# Designing a minibinder against the Drosophila INAD protein

The site poses a mixed chemical problem: a binder has to cover a largely nonpolar stretch of helix while also satisfying the charged side chains and exposed backbone at its edges. The target is the inactivation-no-after-potential D protein (INAD) of Drosophila melanogaster, in a construct that includes a kon-tiki peptide. The structures and binding effects described here all come from computation, and none is an experimental measurement.

Target sequence: LEKFNVDLMKKAGKELGLSLSPNEIGCTIADLIQGQYPEIDSKLQRGDIITKFNGDALEGLPFQVCYALFKGANGKVSMEVTRPKPGSGGSGSLVPRLLRRNQYWV

Starting binder, 86 residues: MSEEEKKRLKKYYKALSNLFESKEPEHAFFVKAMAEYLWKKREKYSDSSKFIEAMKELKDAKKDGDLEKYMKKFLKAMKKFLEKNQ

Modelled complex:
């Protein structure tokens, strides 16, 4: 597992462009839209797990609470991220195929 | 309540206030979820019956009720709790 931080300034009305799915240690990036924030474009990818958001650990929080934290944030955003090792997921899938109805964009 | 817990609750309040004011679709679903989460941990807030009451009213509110009224009451009670516990 690789750990790193992503910091950015979120503008009101401009989404982060991340679709999140819950897991045991945080929120997995199920999908993302490029072109919103260069900090995200350069550092984040599908399959990354966000474990802290603005200093708050996401482990143990209901997904709806995590969503509120992401969606309600503006200004400074700081994320701690864990990346699974390449190849541990097999045939190029880093995240199990999740139900599409669980994709909430922030 | 520890200083870390106070800081965390303040962050929750700010995020929920922004979400509520955004009026994005389904914002009520997520504000209700926070009320339910805090209700499950209500022992930490036992010195504020108004805050606990607001949590319960919002988490139990139905679609045919005035969800905006309950969300406003919940956020107001949270703000008052935070002001008292500086």
């Amino acid at each position: 597992l690789e750990k790193f931080n992503v910091d950015l300034m979120k503008k009101a009305g401009k989404e982060l462009g991340l679709s999140l799915s819950p897991n045991e240690i945080g929120c997995t990036i199920a999908d993302l839209i490029q072109g919103q924030y260069p900090e995200i474009d350069s550092k984040l990818q599908r399959g990354d797990i966000i474990t802290k958001f603005n200093g708050d650990a996401l482990e143990g929080l209901p997904f709806q609470v995590c969503y509120a934290l992401f969606k309600g944030a503006n200004g400074k955003v700081s994320m701690e991220v864990t990346r699974p090792k390449p190849g541990s997921g097999g045939s190029g899938s880093l995240v199990p195929r999740l139900l599409r109805r669980n994709q909430y964009w922030v | 309540m520890s200083e870390e817990e106070k800081k965390r609750l303040k962050k929750y309040y700010k995020a929920l206030s922004n979400l509520f004011e955004s009026k994005e679709p389904e914002h009520a679903f997520f504000v209700k979820a926070m009320a339910e989460y805090l209700w499950k941990k209500r022992e930490k807030y036992s010195d504020s019956s108004k805050f606990i009451e607001a949590m319960k009213e919002l988490k139990d509110a139905k679609k045919d009720g005035d969800l905006e009224k309950y969300m406003k009451k919940f956020l107001k009670a949270m703000k008052k709790f935070l002001e008292k516990n500086q």

At the start, binder helix 1 runs past target Asn54, Asp56, Ala68, Leu69, Lys71 and Gly72. Binder helix 2 faces target Leu61, Pro62, Gln64, Val65, Tyr67 and Tyr104. Each mutant is made from the running best and compared with it, and every change is in the binder.

## 1. Lys11Gln

Lys11Gln leaves the ranking about the same. Lys11, in helix 1, hydrogen-bonds to the backbone of target Asn54. Glutamine keeps that bond and also rests against Asn54 and Asp56, so a neutral donor appears adequate here. The starting design remains the running best.

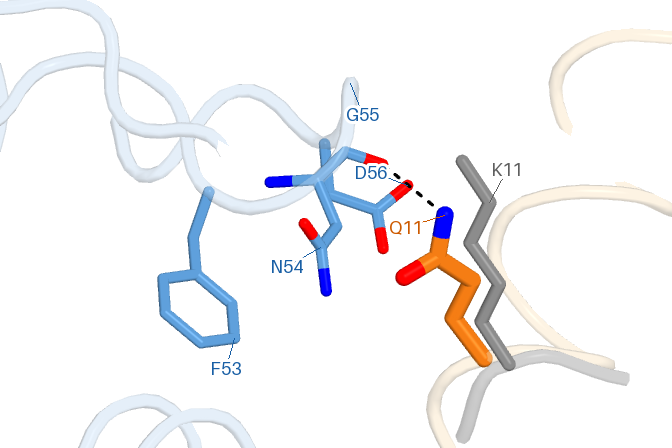
Lys11Gln beside target Asn54 and Asp56, with the old side chain in gray, the new one in orange and target residues in blue. Here and below, any dashes link polar atoms that lie close in one sampled model; a bond that most other predictions lack is treated as absent in the text.

## 2. Leu19His and Tyr37Asp

With Leu19His and Tyr37Asp together, predicted affinity is lower. Leu19 in helix 1 lies against target Ala68 and Lys71, while Tyr37 in helix 2 covers target Leu61, Pro62 and Val65. The mutant has no reliably modelled binding position. Both changes bring polar groups to nonpolar contacts, a plausible cost that cannot be divided between them. Neither is kept.

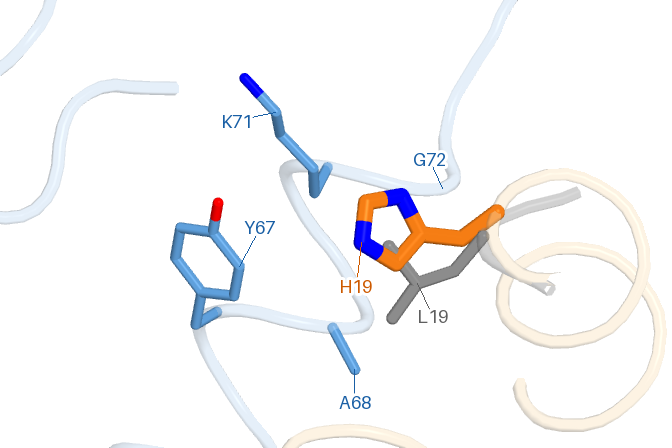
Leu19His overlaid on the earlier design's pose, near target Tyr67, Ala68, Lys71 and Gly72.

## 3. Ser22Glu

Ser22Glu ranks better and becomes the running best. Ser22, in helix 1, has no consistent contact with the target, whereas glutamate just reaches target Lys71. Binder Glu24 stops packing against that lysine but keeps its salt bridge. A second negative charge near Lys71 may explain the gain, although the new contact is marginal.

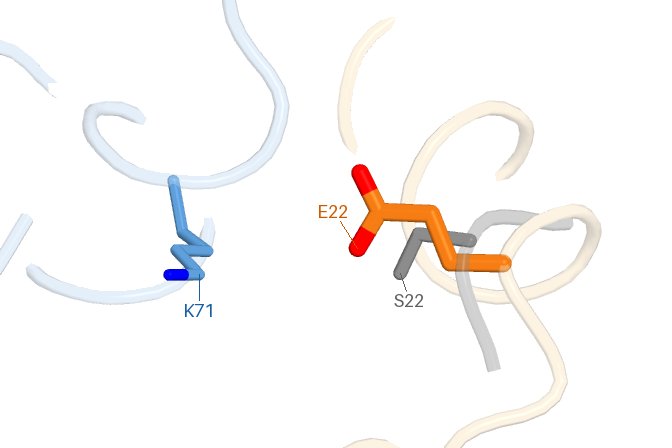
Ser22Glu with target Lys71.

## 4. Ala15Leu and Leu19Ala

Predicted affinity falls sharply with Ala15Leu and Leu19Ala. In the running best, Ala15 of helix 1 sits against target Leu69 and Gly72, and Leu19 against Ala68, Lys71 and Gly72. The mutant cannot be placed with confidence. Exchanging the large and small side chains may crowd one spot and hollow out the other, and the pair is dropped.

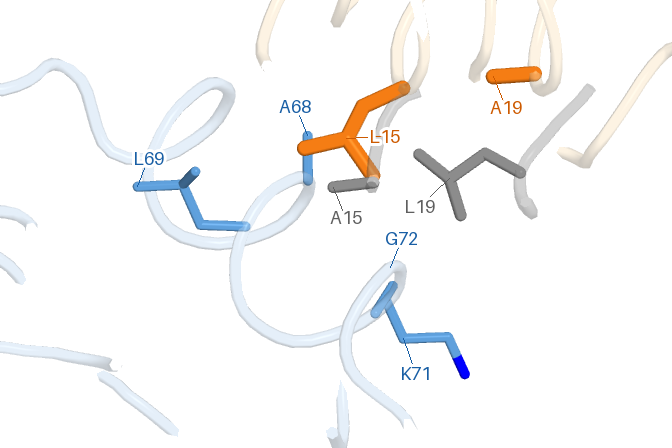
Ala15Leu and Leu19Ala facing target Ala68, Leu69, Lys71 and Gly72.

## 5. Asn18Glu and Glu22Gly

The combination of Asn18Glu and Glu22Gly is strongly disfavored by the calculation. Asn18, in helix 1, lies against target Gly72 and hydrogen-bonds to its backbone, while Glu22 grazes Lys71. No dependable pose emerges. Glutamate cannot donate a hydrogen bond as asparagine can, and glycine removes a charge and tends to weaken helices, so either could be responsible.

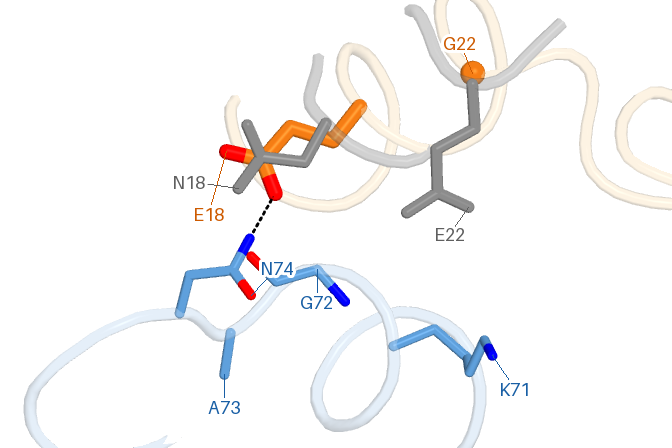
Asn18Glu and Glu22Gly near target Lys71, Gly72 and Asn74.

## 6. Leu19Asp

Leu19Asp ranks far worse. Leucine covers target Ala68, Lys71 and Gly72, but with aspartate the binder's placement becomes uncertain. Despite the nearby lysine, this position probably needs nonpolar bulk, which would also fit the earlier mutants containing histidine or alanine here.

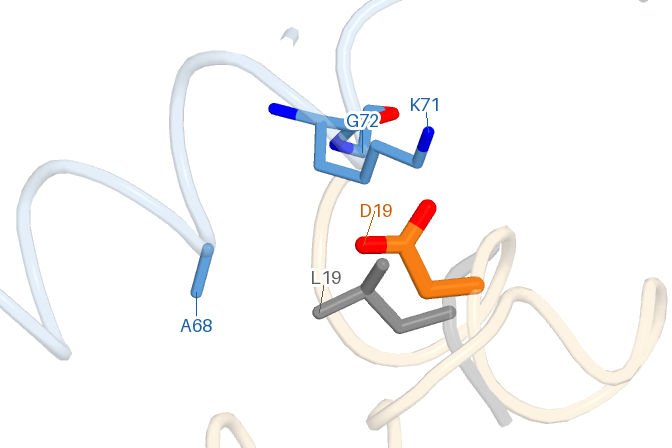
Leu19Asp superimposed on the earlier design's pose, with target Ala68, Lys71 and Gly72.

## 7. Ala15Gln

Ala15Gln is predicted to impair binding severely. The alanine methyl group fits against target Leu69 and Gly72, and the glutamine mutant yields no trustworthy complex. The helices seem to approach too closely here for a longer side chain, whether polar glutamine or the leucine tried earlier.

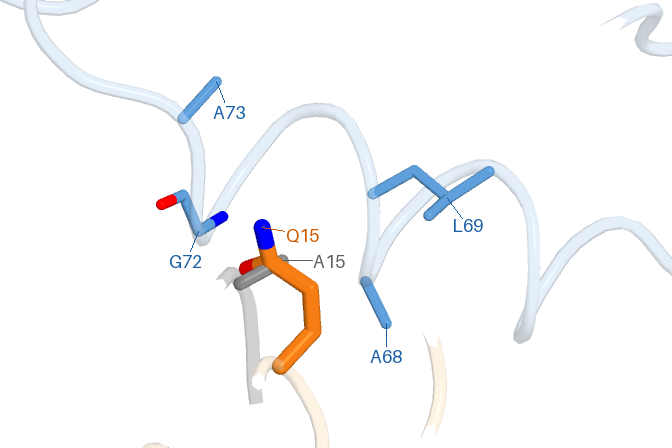
Ala15Gln opposite target Ala68, Leu69, Gly72 and Ala73.

## 8. Asn18Gln

For Asn18Gln, predicted affinity is much lower. Glutamine retains the amide with which Asn18 can bond to the backbone of target Gly72, yet the binding position is left unresolved. One extra methylene may carry the amide past its partner.

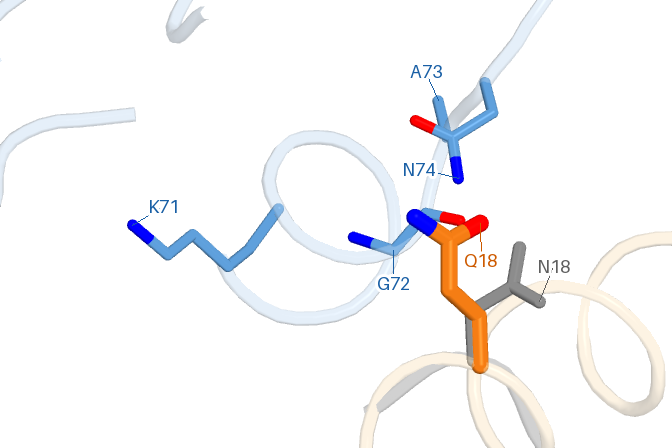
Asn18Gln laid onto the earlier design's pose, beside target Lys71, Gly72, Ala73 and Asn74.

## 9. Asn18Ser

Asn18Ser also ranks far worse. No reliable pose is found, so the new contacts are unknown. Serine can donate a hydrogen bond, but it may be too short to reproduce asparagine's bonding and packing at target Gly72. The Ser22Glu design is still the running best.

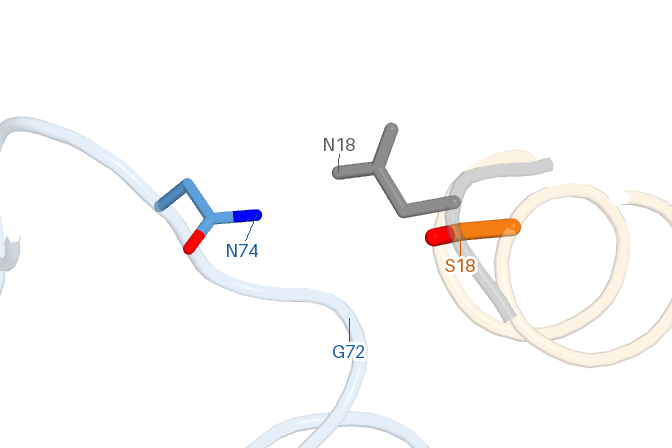
Asn18Ser near target Gly72 and Asn74.

## 10. His27Asn

Predicted affinity rises with His27Asn, which joins Ser22Glu in the running best. At this position in helix 2, both histidine and asparagine only brush target Lys71. The visible difference lies elsewhere: binder Glu22 now forms a salt bridge with that lysine. The smaller side chain may give the charged pair room to meet.

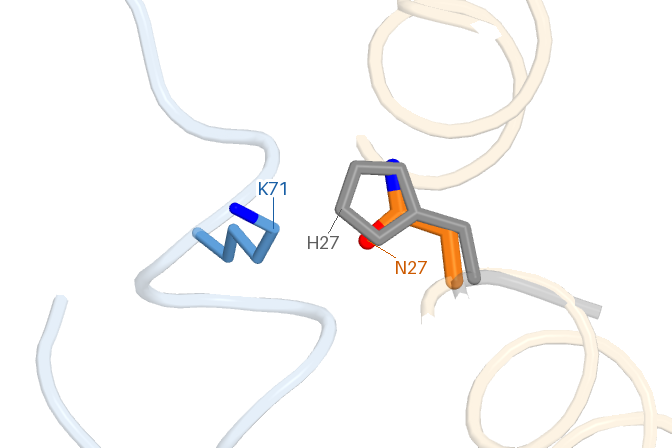
His27Asn with target Lys71.

## 11. Tyr12Phe

Tyr12Phe is heavily disfavored by the calculation. Both rings pack against target Leu69 from helix 1. Binder Arg8, however, trades its salt bridge with target Asp56 for a hydrogen bond to the backbone of Ala57. The tyrosine hydroxyl may help position this end of the interface, but the contacts do not fully explain so large a loss.

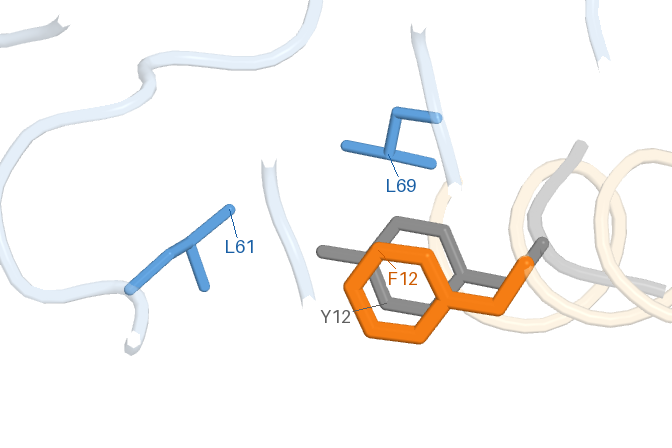
Tyr12Phe beside target Leu61 and Leu69.

## 12. Asn18Val

Asn18Val lowers predicted affinity steeply. Valine has no side-chain hydrogen-bond donor and makes no lasting contact with the target. Binder Ala15 and Leu19 lose touch with target Gly72 too, suggesting that Asn18 holds this whole stretch of helix 1 in place.

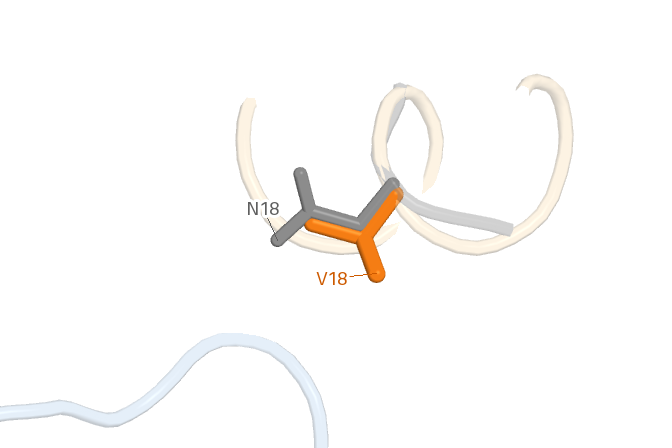
Asn18Val with the old binder laid onto the new pose, where no target residue is close enough to be drawn.

## 13. Arg8Met and Asn18Thr

The mutant carrying Arg8Met and Asn18Thr ranks far worse. Met8, in helix 1, still touches target Asp56 but cannot form arginine's salt bridge. Thr18 touches target Gly72 without the backbone hydrogen bond.

Helix 1 appears to shift as well. Binder Tyr12 moves from target Leu69 to Val65, Ala15 gains Ala68, and Lys11 packs against Asp56, while Ala15 and Leu19 both leave Gly72. Two polar interactions disappear together, so neither can take all the blame.

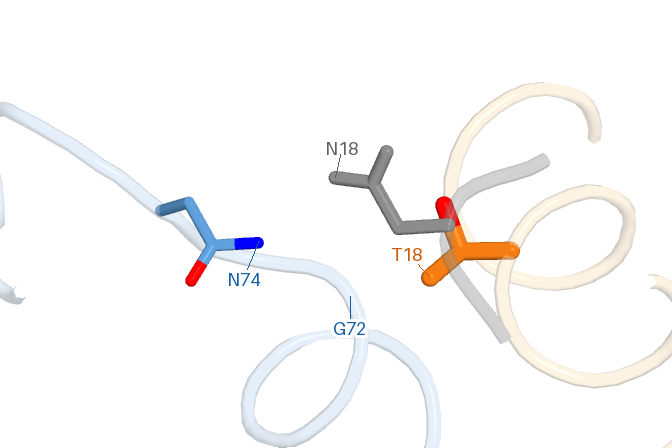
Asn18Thr near target Gly72 and Asn74.

## 14. Asn18Gln with Asn27 present

Made on the running best that now includes Asn27, Asn18Gln again gives much lower predicted affinity. This time a pose is available: glutamine loses the bond to target Gly72 and only skims Lys71. Binder Ala15 leaves target Leu69 and Gly72 for Ala68, Leu19 also leaves Gly72, and Tyr12 picks up Val65. Across all the substitutions at position 18, asparagine's particular combination of reach and hydrogen bonding seems to be what matters.

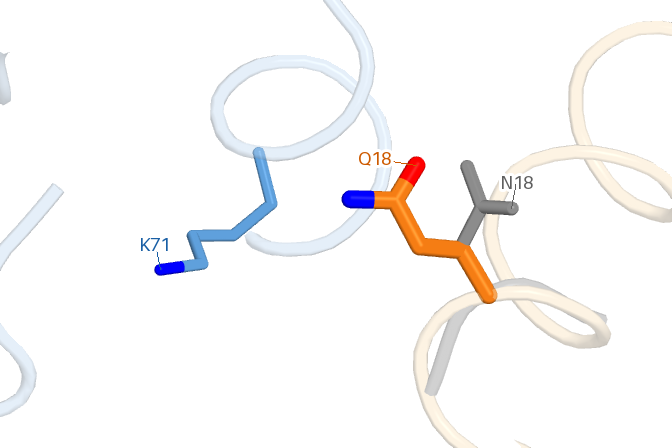
Asn18Gln and target Lys71, with the old binder overlaid on the new pose.

## 15. Arg8Glu

Arg8Glu is predicted to impair binding greatly. Arginine packs against target Asp56 and forms a salt bridge with it, whereas glutamate puts a like charge beside it. Replacing attraction with repulsion is the likely cause.

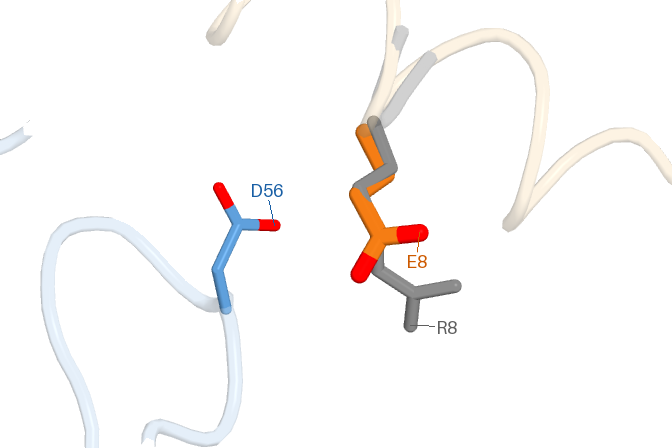
Arg8Glu next to target Asp56.

## 16. Arg8Trp and Lys14Arg

Predicted affinity falls a long way with Arg8Trp and Lys14Arg. Tryptophan removes the charge that pairs with target Asp56, while Lys14, also in helix 1, has only a glancing contact with target Gly72 to begin with. The mutant's pose is uncertain. Loss of the arginine would fit the other results at position 8, but Lys14Arg is never tested alone. Neither change is kept.

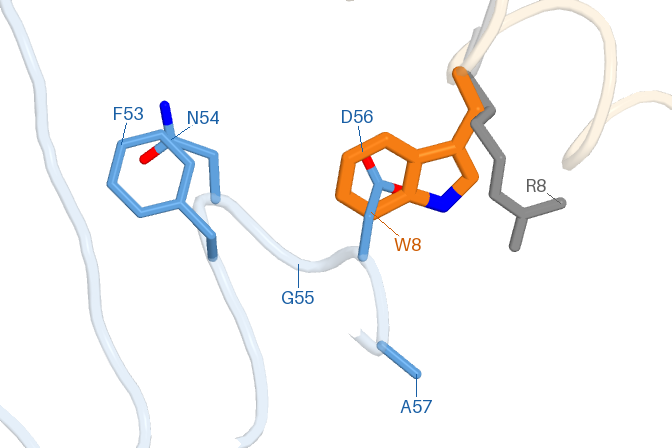
Arg8Trp superimposed on the earlier design's pose, along target Phe53 to Ala57.

## 17. Lys11Arg and Phe30Leu

Lys11Arg with Phe30Leu ranks better, and both enter the running best. Arg11 keeps the two interactions that Lys11 makes by this stage, a hydrogen bond to the backbone of target Asn54 and a salt bridge with Asp56. In helix 2, Leu30 retains phenylalanine's contacts with target Gln64 and Tyr67, gives up Tyr104 and gains Ala68 and Lys71.

Binder Asn27 now hydrogen-bonds to target Lys71, while Arg8 loses its salt bridge and Ala33 leaves target Gln64. Leucine may fit the target helix more snugly, and Arg11 may suffice as the partner for Asp56, but the two contributions cannot be separated.

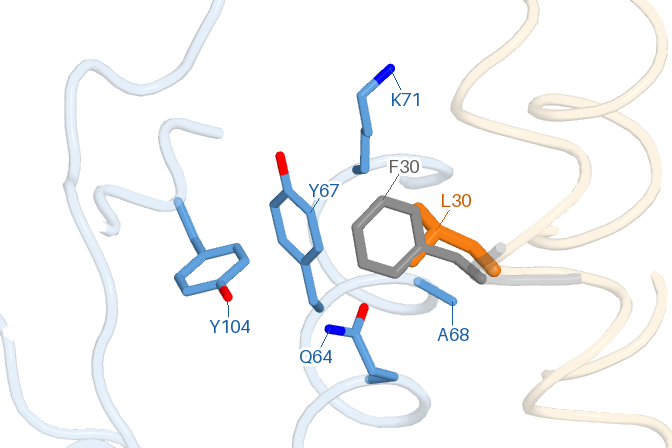
Phe30Leu among target Gln64, Tyr67, Ala68, Lys71 and Tyr104.

## 18. Glu26Asp and Met34Arg

Glu26Asp with Met34Arg is strongly disfavored by the calculation. Both are in helix 2, where Glu26 has no regular target contact and Met34 rests on target Val65. The mutant cannot be positioned reliably. A charge on this nonpolar patch is the more obvious suspect, though aspartate could also weaken the helix. The running best is unchanged.

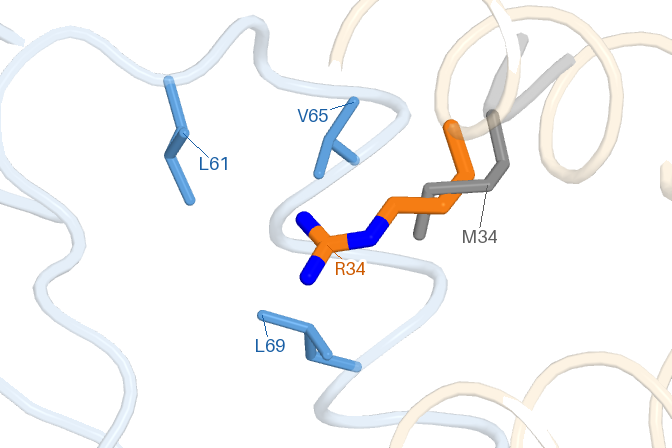
Met34Arg facing target Leu61, Val65 and Leu69.

## The best design and what the target wants

The best design carries Lys11Arg, Ser22Glu, His27Asn and Phe30Leu. It ranks far better than the start, and its interface is predicted with confidence.

Final sequence: MSEEEKKRLKRYYKALSNLFEEKEPENAFLVKAMAEYLWKKREKYSDSSKFIEAMKELKDAKKDGDLEKYMKKFLKAMKKFLEKNQ

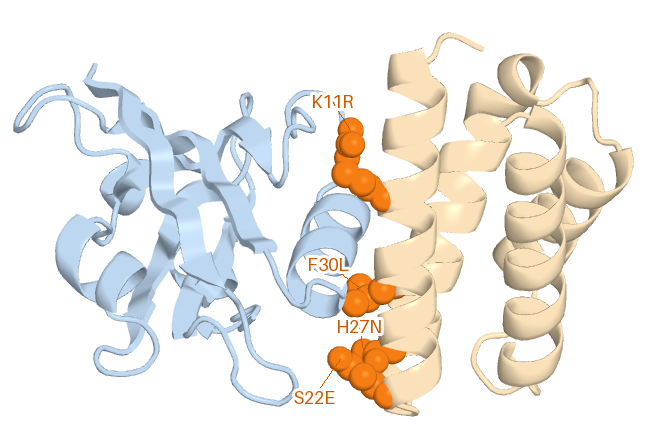
The final complex, with the target in pale blue, the binder in pale orange and the side chains that differ from the start as orange spheres.

The predictions favor a closely fitted helix 1, with asparagine at position 18 bonded to the backbone of target Gly72, a small alanine at 15, nonpolar leucine at 19 and tyrosine at 12 against target Leu69. On helix 2, binder Leu30, Met34 and Tyr37 cover the surface from target Leu61 to Lys71, although these three are only ever changed in double mutants.

At the edges, the calculation favors complementary charge. Target Lys71 pairs with binder Glu22 and Glu24 and hydrogen-bonds to Asn27. Near target Asn54 and Asp56, position 11 supplies a hydrogen-bond donor, and the best design has arginine at both 8 and 11, with only the latter forming a salt bridge.

The predictions argue against replacing Asn18, enlarging Ala15, removing the hydroxyl of Tyr12, putting an acid beside target Asp56, or introducing charge at the nonpolar contacts made by binder position 19 and probably 34 and 37.